# Editing a nanobody against Helicobacter FliW

The surface this nanobody comes to cover is a patch of beta strands and neighbouring loops that mixes hydrophobic and charged side chains. It belongs to the flagellar biosynthesis protein FliW from an unclassified Helicobacter, and the sequence used may be just one domain.

Target sequence: MIFEIVSPILGFEDIKVLELKKIDDFFVNITTNNGLSWTLVNPFVLRKYSFDIPLYAQILLDMQKDSSIEVYCMVVLQNPLEDSKVNFLAPLIFNMYNKKAIQVVFSSLDYPEFAKFQPLKEFVK

Starting nanobody: QVQLVESGGGLVQAGGSLRLSCAASGFTFDDNVMYWYRQAPGKEREWVAAIDSDPSYAEYADSVKGRFTISRDNAKNTVYLQMNSLKPEDTAVYYCYVHDGDDYWGQGTQVTVSA

Predicted starting complex, target first:
């Protein structure tokens, strides 16, 4: 399933297209138009996770009242896996209806319970 | 064994058209996004187009948008690139690509657009 990137992703500003492949209930894989691939995690199965989508991102995603949205966070994989680090401050938001995607970066001042590098082991047994 | 075989390249004058084909085998074609890339002499390989497993969803590089059309026939395990209004800067080797656990590339087909 492919998505148009509607705003530059932090650190990967030349990406226009993502291919999303679901692995399981926790992990998804993305592949970019420049050939990079990385793993994301479903934050809602890890922790209580909510945020307000900024107005600019709602506009760029062309969000409708009843849009189907999926949210995933970037993971820096480690060995062992439970030491992997999740960035809860920079979710990727996917509009499943129109196939648009954006990354939003939040301030830890606005969301002090979120951090850039939180170990998976804090959220899984 | 994953195999991607491109065909349909050739020499064409500027403003002309070509249709490329990529025959695919050795993986579940219907579940995968299919891609076209190209590489001009002395340049890095660049993305051209992608088509979702649902053929109604396709994306294009800005340089080809409105001129090229990607399509697929899931019954034939084949992806196509219709190239219209060709320009000399479209001259390149065109590659079919899929990511399915690993990266798989075709051998490529040469497209040459003369002024």
């Amino acid at each position: 399933m492919i998505f148009e990137i509607v705003s530059p992703i932090l650190g990967f500003e030349d990406i226009k297209v993502l291919e999303l492949k679901k692995i399981d209930d926790f992990f998804v894989n993305i592949t970019t138009n420049n050939g990079l691939s990385w793993t994301l995690v479903n934050p809602f199965v890890l922790r209580k996770y909510s945020f307000d989508i900024p107005l600019y991102a709602q506009i760029l995603l062309d969000m409708q009242k009843d849009s189907s949205i999926e949210v995933y966070c970037m993971v820096v994989l480690q060995n062992p896996l439970e030491d992997s680090k999740v960035n809860f401050l920079a979710p990727l938001i996917f509009n499943m209806y129109n196939k648009k995607a954006i990354q939003v970066v939040f301030s830890s001042l606005d969301y002090p319970e979120f951090a850039k590098f939180q170990p998976l082991k804090e959220f899984v047994k | 064994q994953v195999q991607l075989v491109e065909s349909g390249g050739g020499l064409v004058q500027a403003g002309g058209s070509l249709r490329l084909s990529c025959a695919a085998s050795g993986f579940t074609f219907d579940d995968n996004v299919m891609y076209w890339y190209r590489q001009a002499p002395g340049k890095e390989r660049e993305w051209v187009a992608a088509i979702d497993s649902d053929p109604s969803y396709a994306e294009y590089a800005d340089s080809v948008k409105g001129r090229f059309t990607i399509s697929r026939d899931n019954a034939k395990n084949t992806v196509y690139l219709q190239m219209n209004s060709l320009k000399p800067e479209d001259t390149a080797v065109y590659y079919c690509y899929v990511h399915d656990g690993d990266d798989y590339w075709g051998q490529g087909t040469q497209v040459t657009v003369s002024a």

Every structure and every effect on binding described here is computed, not measured. Numbering is sequential along each chain, with no antibody scheme, and all edits are in the binder. The starting design, which has no reliable predicted pose, is the first running best.

## 1. Positions 35 and 52

What happens with p.Tyr35Phe in CDR1 and p.Asp52Glu in CDR2?

Result: The candidate underperforms the running best in silico and is dropped. One edit removes a hydroxyl and the other lengthens an acid, but neither design docks reliably, so contacts cannot explain the difference.

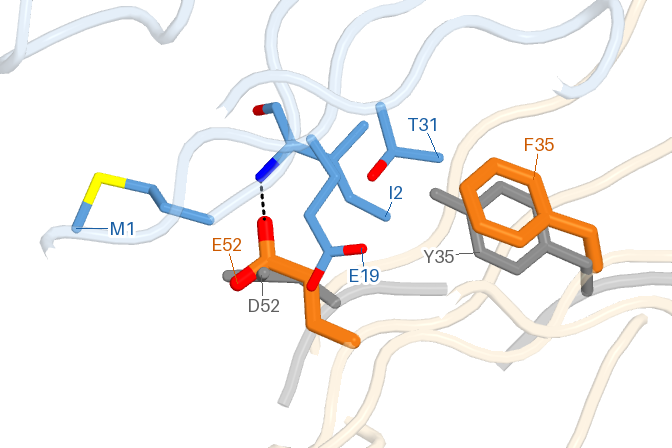
Edits p.Tyr35Phe and p.Asp52Glu with target Met1, Ile2, Glu19 and Thr31; close-ups show old side chains in gray, new ones in orange and target residues in blue. Here and below, any dashes link polar atoms that lie close in one sampled model; some don't hold up in repeat predictions, and the text doesn't count them.

## 2. Positions 32 and 58

How do p.Asn32Asp in CDR1 and p.Ala58Leu in CDR2 fare?

Result: Predicted affinity decreases, and both edits are discarded. With an added negative charge and a larger hydrophobic group, the binder's placement stays too uncertain to suggest a cause.

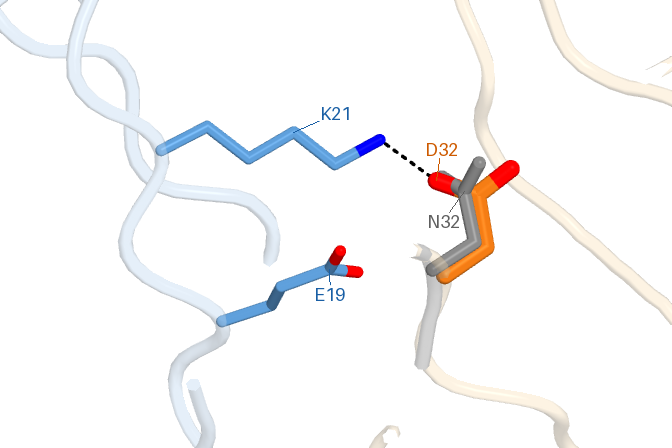
Edit p.Asn32Asp with target Glu19 and Lys21.

## 3. Positions 50 and 57

What follows from p.Ala50Leu and p.Tyr57Asp, both in CDR2?

Result: This candidate is expected to be a weaker binder, so the starting design stays. The edits enlarge a small side chain and trade a ring for an acid, again without a dependable pose to interpret.

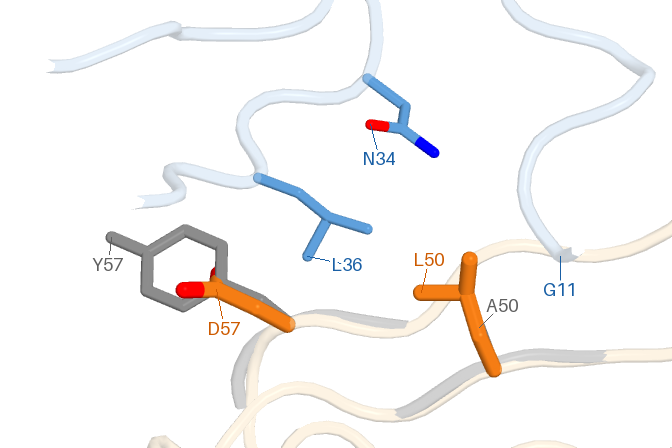
Edits p.Ala50Leu and p.Tyr57Asp with target Gly11, Asn34 and Leu36, the old binder overlaid on the new pose.

## 4. Positions 53 and 59

What do p.Ser53Glu and p.Glu59Gln do in CDR2?

Result: Predicted affinity increases, and the candidate becomes the running best. A credible pose emerges, with binder Glu53 hydrogen-bonded to the backbone of target Met1 and binder Gln59 resting against target Ile2 and Val17. Glutamate may supply reach that serine lacks, while neutral glutamine may suit hydrophobic neighbours better than an acid. Their contributions cannot be separated.

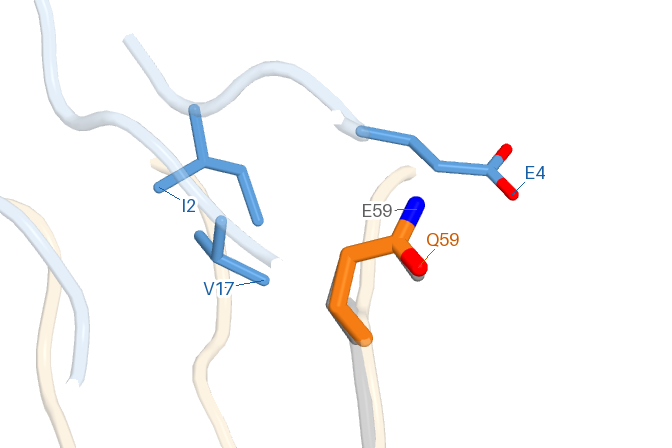
Edit p.Glu59Gln with target Ile2, Glu4 and Val17.

## 5. Positions 51 and 52

How does CDR2 respond to p.Ile51Thr with p.Asp52Glu?

Result: The candidate underperforms badly in silico and is set aside. It loses the defined pose, in which binder Ile51 only grazes target Ile2. Binder Asp52 does much more there, lying against target Met1 and Ile2, hydrogen-bonding to the Ile2 backbone and forming a salt bridge with target Lys99. A longer acid may misalign these bonds, though the threonine could also unsettle the loop.

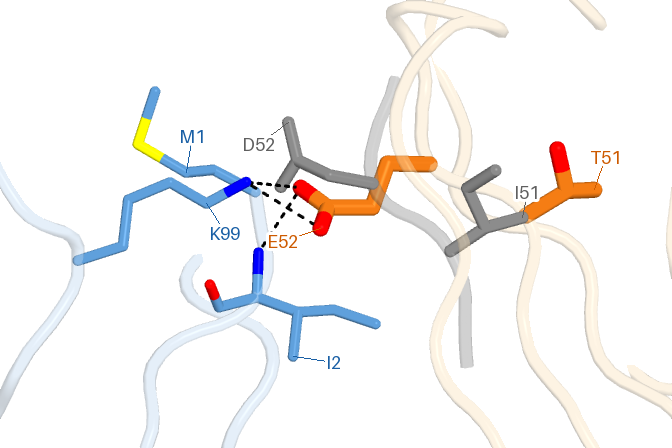
Edits p.Ile51Thr and p.Asp52Glu with target Met1, Ile2 and Lys99.

## 6. Positions 33 and 100

What comes of p.Val33Arg in CDR1 and p.Asp100Trp in CDR3?

Result: A much weaker binder is expected, and the running best is unchanged. Binder Val33 sits against target Met1, Ile2 and Glu19, while binder Asp100 just reaches target Lys21. The candidate has no clear placement, perhaps because arginine crowds the first site or tryptophan removes a useful charge from the second.

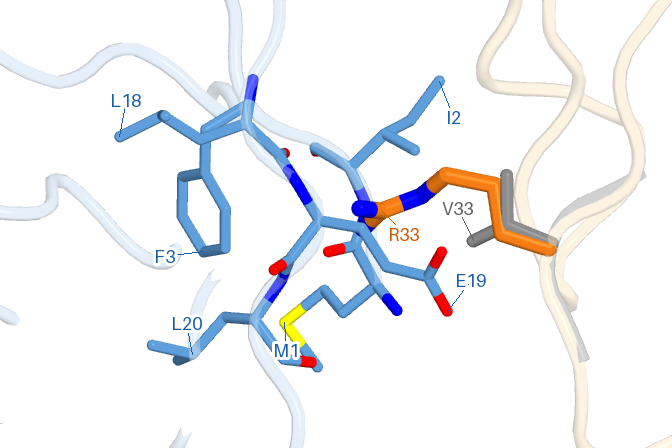
Edit p.Val33Arg with target Met1, Ile2, Phe3, Leu18, Glu19 and Leu20, the variant overlaid on the earlier pose.

## 7. Positions 50 and 58

What is the effect of p.Ala50Ile and p.Ala58Glu in CDR2?

Result: Predicted affinity decreases sharply, so neither edit is kept. Both binder alanines lightly brush target Ile2, and the candidate no longer docks convincingly. Branched bulk or a charge may fit poorly beside that hydrophobic residue, but such faint contacts explain little.

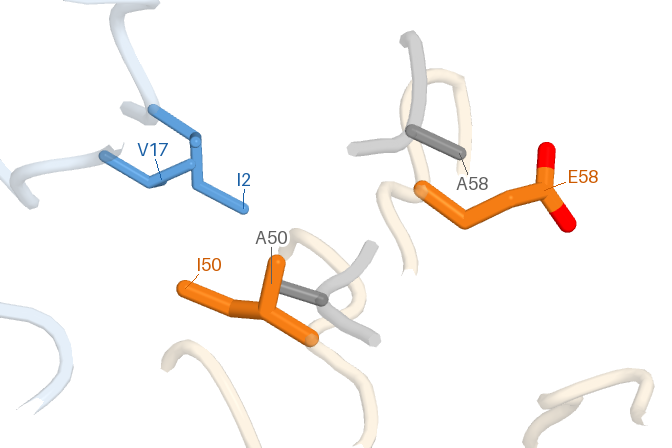
Edits p.Ala50Ile and p.Ala58Glu with target Ile2 and Val17.

## 8. Positions 32 and 53

Where do p.Asn32Glu in CDR1 and p.Glu53Val in CDR2 lead?

Result: The pair underperforms in silico and is dropped. Binder Glu32 replaces asparagine's hydrogen bond to target Lys21 with a salt bridge, but brings its charge close to target Glu19. Binder Val53 gives up the bond to the target Met1 backbone and finds no stable partner. The bridge from binder Asp52 to target Lys99 also disappears. Repulsion and lost bonds plausibly outweigh the new attraction.

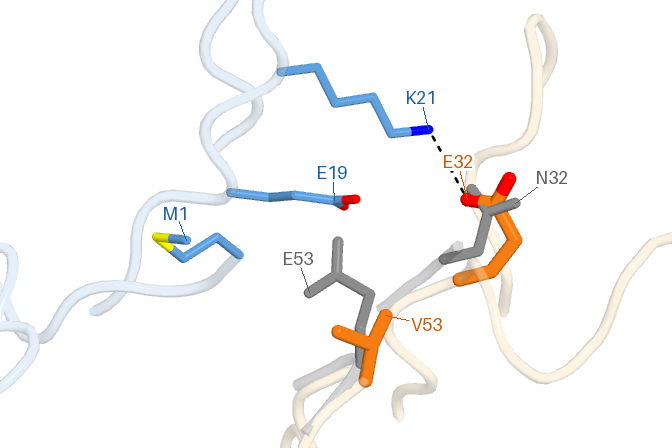
Edits p.Asn32Glu and p.Glu53Val with target Met1, Glu19 and Lys21.

## 9. Positions 33 and 35

What happens when CDR1 takes p.Val33Ile and p.Tyr35Met?

Result: The candidate is expected to be a far weaker binder and is discarded. Its pose becomes uncertain. Methionine cannot reproduce the hydrogen bond from binder Tyr35 to target Glu19, and isoleucine may be too large where valine meets target Met1, Ile2 and Glu19. Either could be responsible.

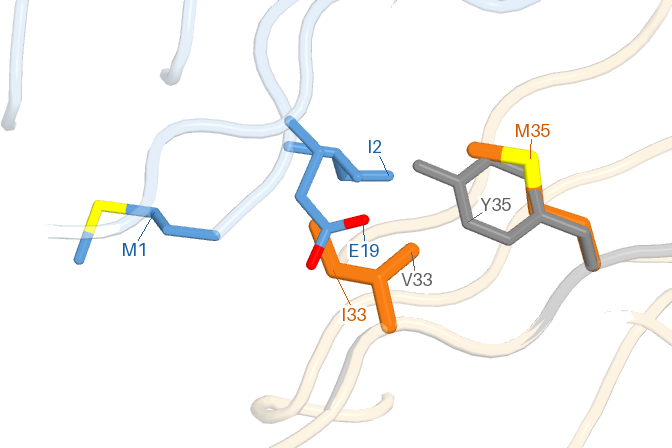
Edits p.Val33Ile and p.Tyr35Met with target Met1, Ile2 and Glu19, the variant overlaid on the earlier pose.

## 10. Positions 35 and 57

How do p.Tyr35Asn in CDR1 and p.Tyr57Glu in CDR2 compare with the running best?

Result: Predicted affinity decreases steeply, and both tyrosines stay. No trustworthy pose remains. Asparagine can donate a hydrogen bond but is probably too short to reach target Glu19. Glutamate complements the charge of target Lys99, yet lacks the broad ring that binder Tyr57 lays against it.

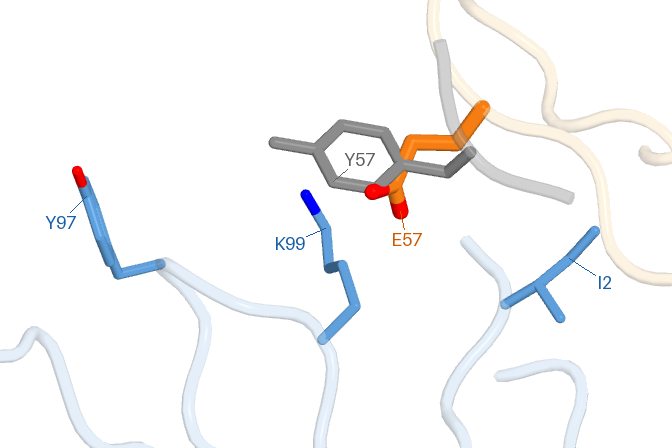
Edit p.Tyr57Glu with target Ile2, Tyr97 and Lys99.

## 11. Positions 57 and 99

What follows from p.Tyr57Phe in CDR2 and p.His99Trp in CDR3?

Result: The candidate outperforms the running best in silico and replaces it. Binder Phe57 still meets target Lys99 and adds Asn98. Binder Trp99 keeps histidine's backbone hydrogen bond to target Lys21 and spreads across target Glu19, Lys21, Asn29, Ile30 and Thr31. The wider coverage may offset packing lost between binder Asp52 and target Met1, and between binder Gln59 and target Ile2. Neither edit can be credited alone.

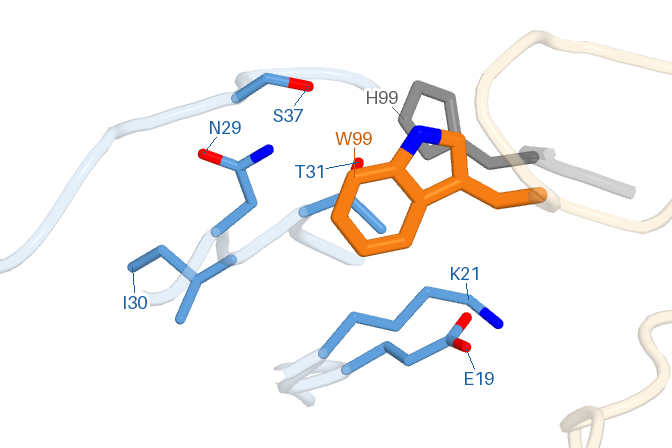
Edit p.His99Trp with target Glu19, Lys21, Asn29, Ile30, Thr31 and Ser37.

## 12. Positions 58 and 99

What do p.Ala58Thr in CDR2 and p.Trp99Asn in CDR3 change?

Result: Predicted affinity is about the same, and the running best stays. Binder Asn99 retains only the packing and backbone bond with target Lys21, while binder Asp100 loses a salt bridge to that lysine. Binder Thr58 skims target Ile2, where alanine has no steady contact, and binder Gln59 regains its packing there. These gains may compensate, or tryptophan's coverage may matter less than it appears.

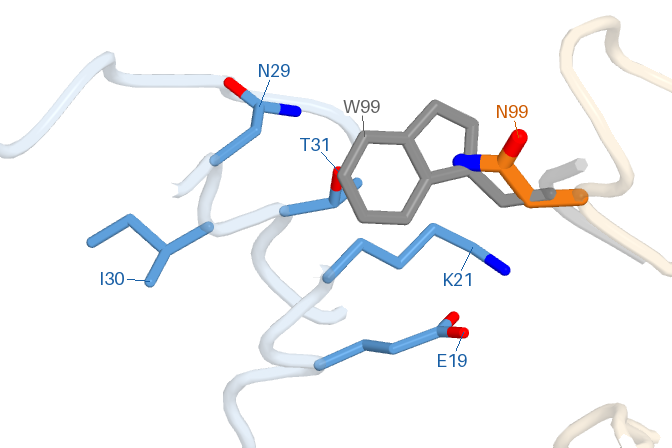
Edit p.Trp99Asn with target Glu19, Lys21, Asn29, Ile30 and Thr31.

## 13. Positions 52 and 57

How does the binder fare with p.Asp52Ala and p.Phe57Tyr in CDR2?

Result: In silico it underperforms by a wide margin, and the edits are dropped. The pose is no longer reliable. Alanine can form neither aspartate's hydrogen bond to the target Ile2 backbone nor its salt bridge with target Lys99. Tyrosine already sat against that lysine in earlier designs, so losing binder Asp52 is the likelier cause.

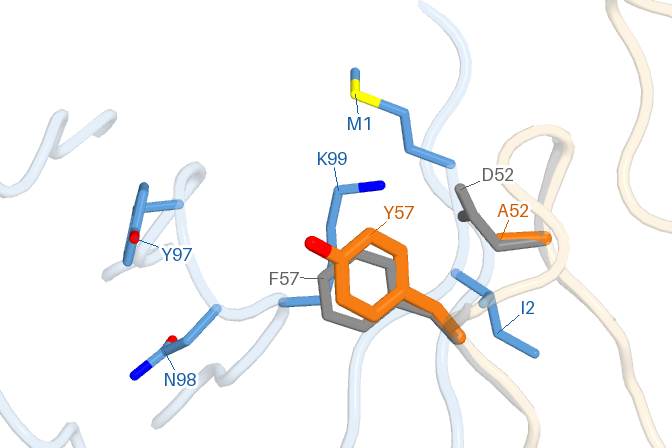
Edits p.Asp52Ala and p.Phe57Tyr with target Met1, Ile2, Tyr97, Asn98 and Lys99, the variant overlaid on the earlier pose.

## 14. Positions 35 and 53

What comes of p.Tyr35Ala in CDR1 and p.Glu53Asp in CDR2?

Result: This is expected to be a much weaker binder and goes no further. It lacks a settled pose. Alanine removes the ring and hydroxyl that engage target Glu19, and aspartate may fall short of the target Met1 backbone. Both shortenings could contribute.

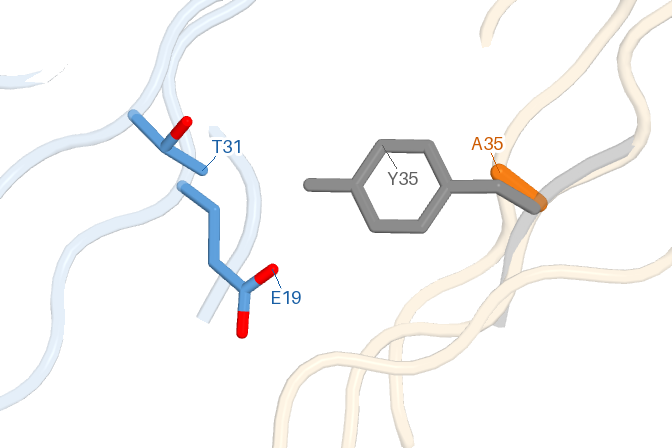
Edit p.Tyr35Ala with target Glu19 and Thr31, the variant overlaid on the earlier pose.

## 15. Positions 33 and 59

What is the effect of p.Val33Ala in CDR1 and p.Gln59Val in CDR2?

Result: Predicted affinity increases, making this the running best. Binder Ala33 only grazes target Ile2 and Glu19, where valine packed against both and Met1. Binder Val59 keeps glutamine's contact with target Glu4 but leaves Val17. Binder Trp47 gains target Lys16, and binder Phe57 exchanges target Asn98 for Ile2. Together, the smaller side chains may let the aromatic neighbours settle closer.

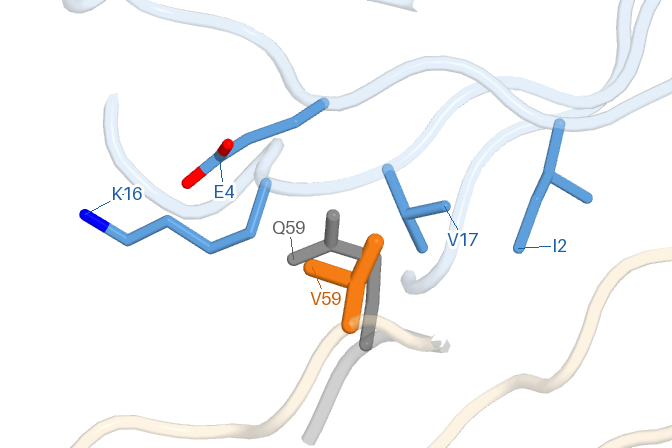
Edit p.Gln59Val with target Ile2, Glu4, Lys16 and Val17.

## 16. Positions 33 and 99

Where do p.Ala33Ser in CDR1 and p.Trp99Phe in CDR3 lead?

Result: The candidate underperforms in silico and is not kept. Binder Ser33 adds just a faint touch of target Met1. Binder Phe99 covers only target Lys21 and Thr31 and loses the backbone bond to Lys21, while the binder Asp100 salt bridge also goes. Asparagine kept that backbone bond without an overall decline, so the bond may matter more than ring size, although serine could share the blame.

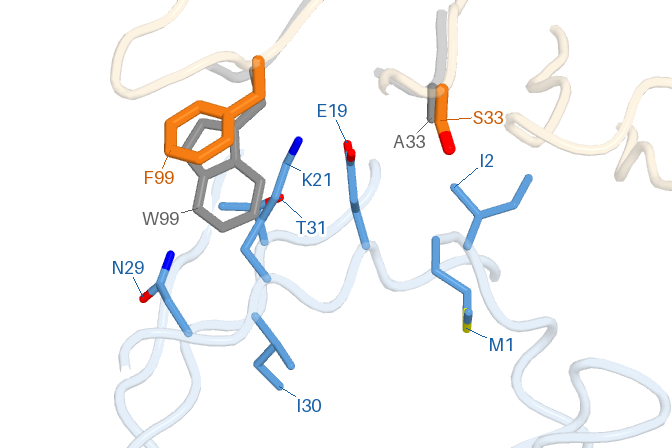
Edits p.Ala33Ser and p.Trp99Phe with target Met1, Ile2, Glu19, Lys21, Asn29, Ile30 and Thr31.

## The overall best

Candidate 15 is the overall best, carrying p.Val33Ala, p.Ser53Glu, p.Tyr57Phe, p.Glu59Val and p.His99Trp relative to the start. It is expected to be a far stronger binder than the starting design, though its modelled interface is only moderately certain.

Final nanobody: QVQLVESGGGLVQAGGSLRLSCAASGFTFDDNAMYWYRQAPGKEREWVAAIDEDPSFAVYADSVKGRFTISRDNAKNTVYLQMNSLKPEDTAVYYCYVWDGDDYWGQGTQVTVSA

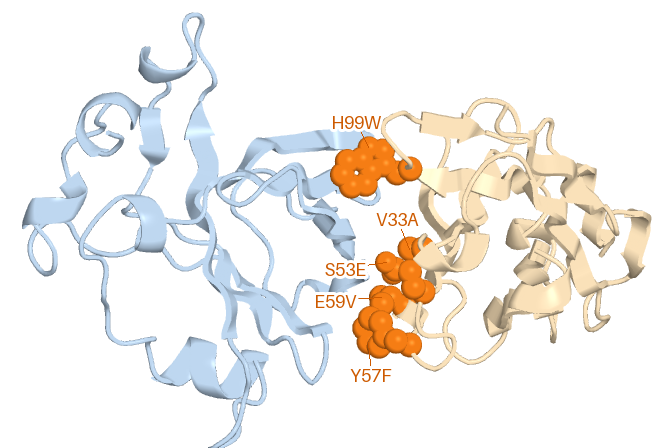
The final complex, with the target pale blue, the binder pale orange and side chains that differ from the start as orange spheres.

## What does FliW want from a binder?

At the target's N-terminus, the predictions favor acids of particular lengths: binder Asp52 for the target Ile2 backbone and Lys99, and binder Glu53 for the target Met1 backbone. They also favor an aromatic ring at binder position 57, against target Ile2 and Lys99.

Target Glu19 is best served by binder Tyr35. Target Lys21 pairs with neutral binder Asn32, acidic Asp100 and the backbone of binder position 99, where tryptophan gives the widest coverage but asparagine can be tolerated. Compact Ala33 and Val59 are favored together, while the binder's framework aromatics extend the interface: Tyr37 to target Asn33, and Trp47 to target Lys16, Val17 and Asn33.

The predictions argue against replacing binder Tyr35, Asp52 or Glu53, enlarging binder positions 33 or 50, and placing an acid at binder position 32 near target Glu19. Because every candidate pairs two edits, these preferences remain inferences.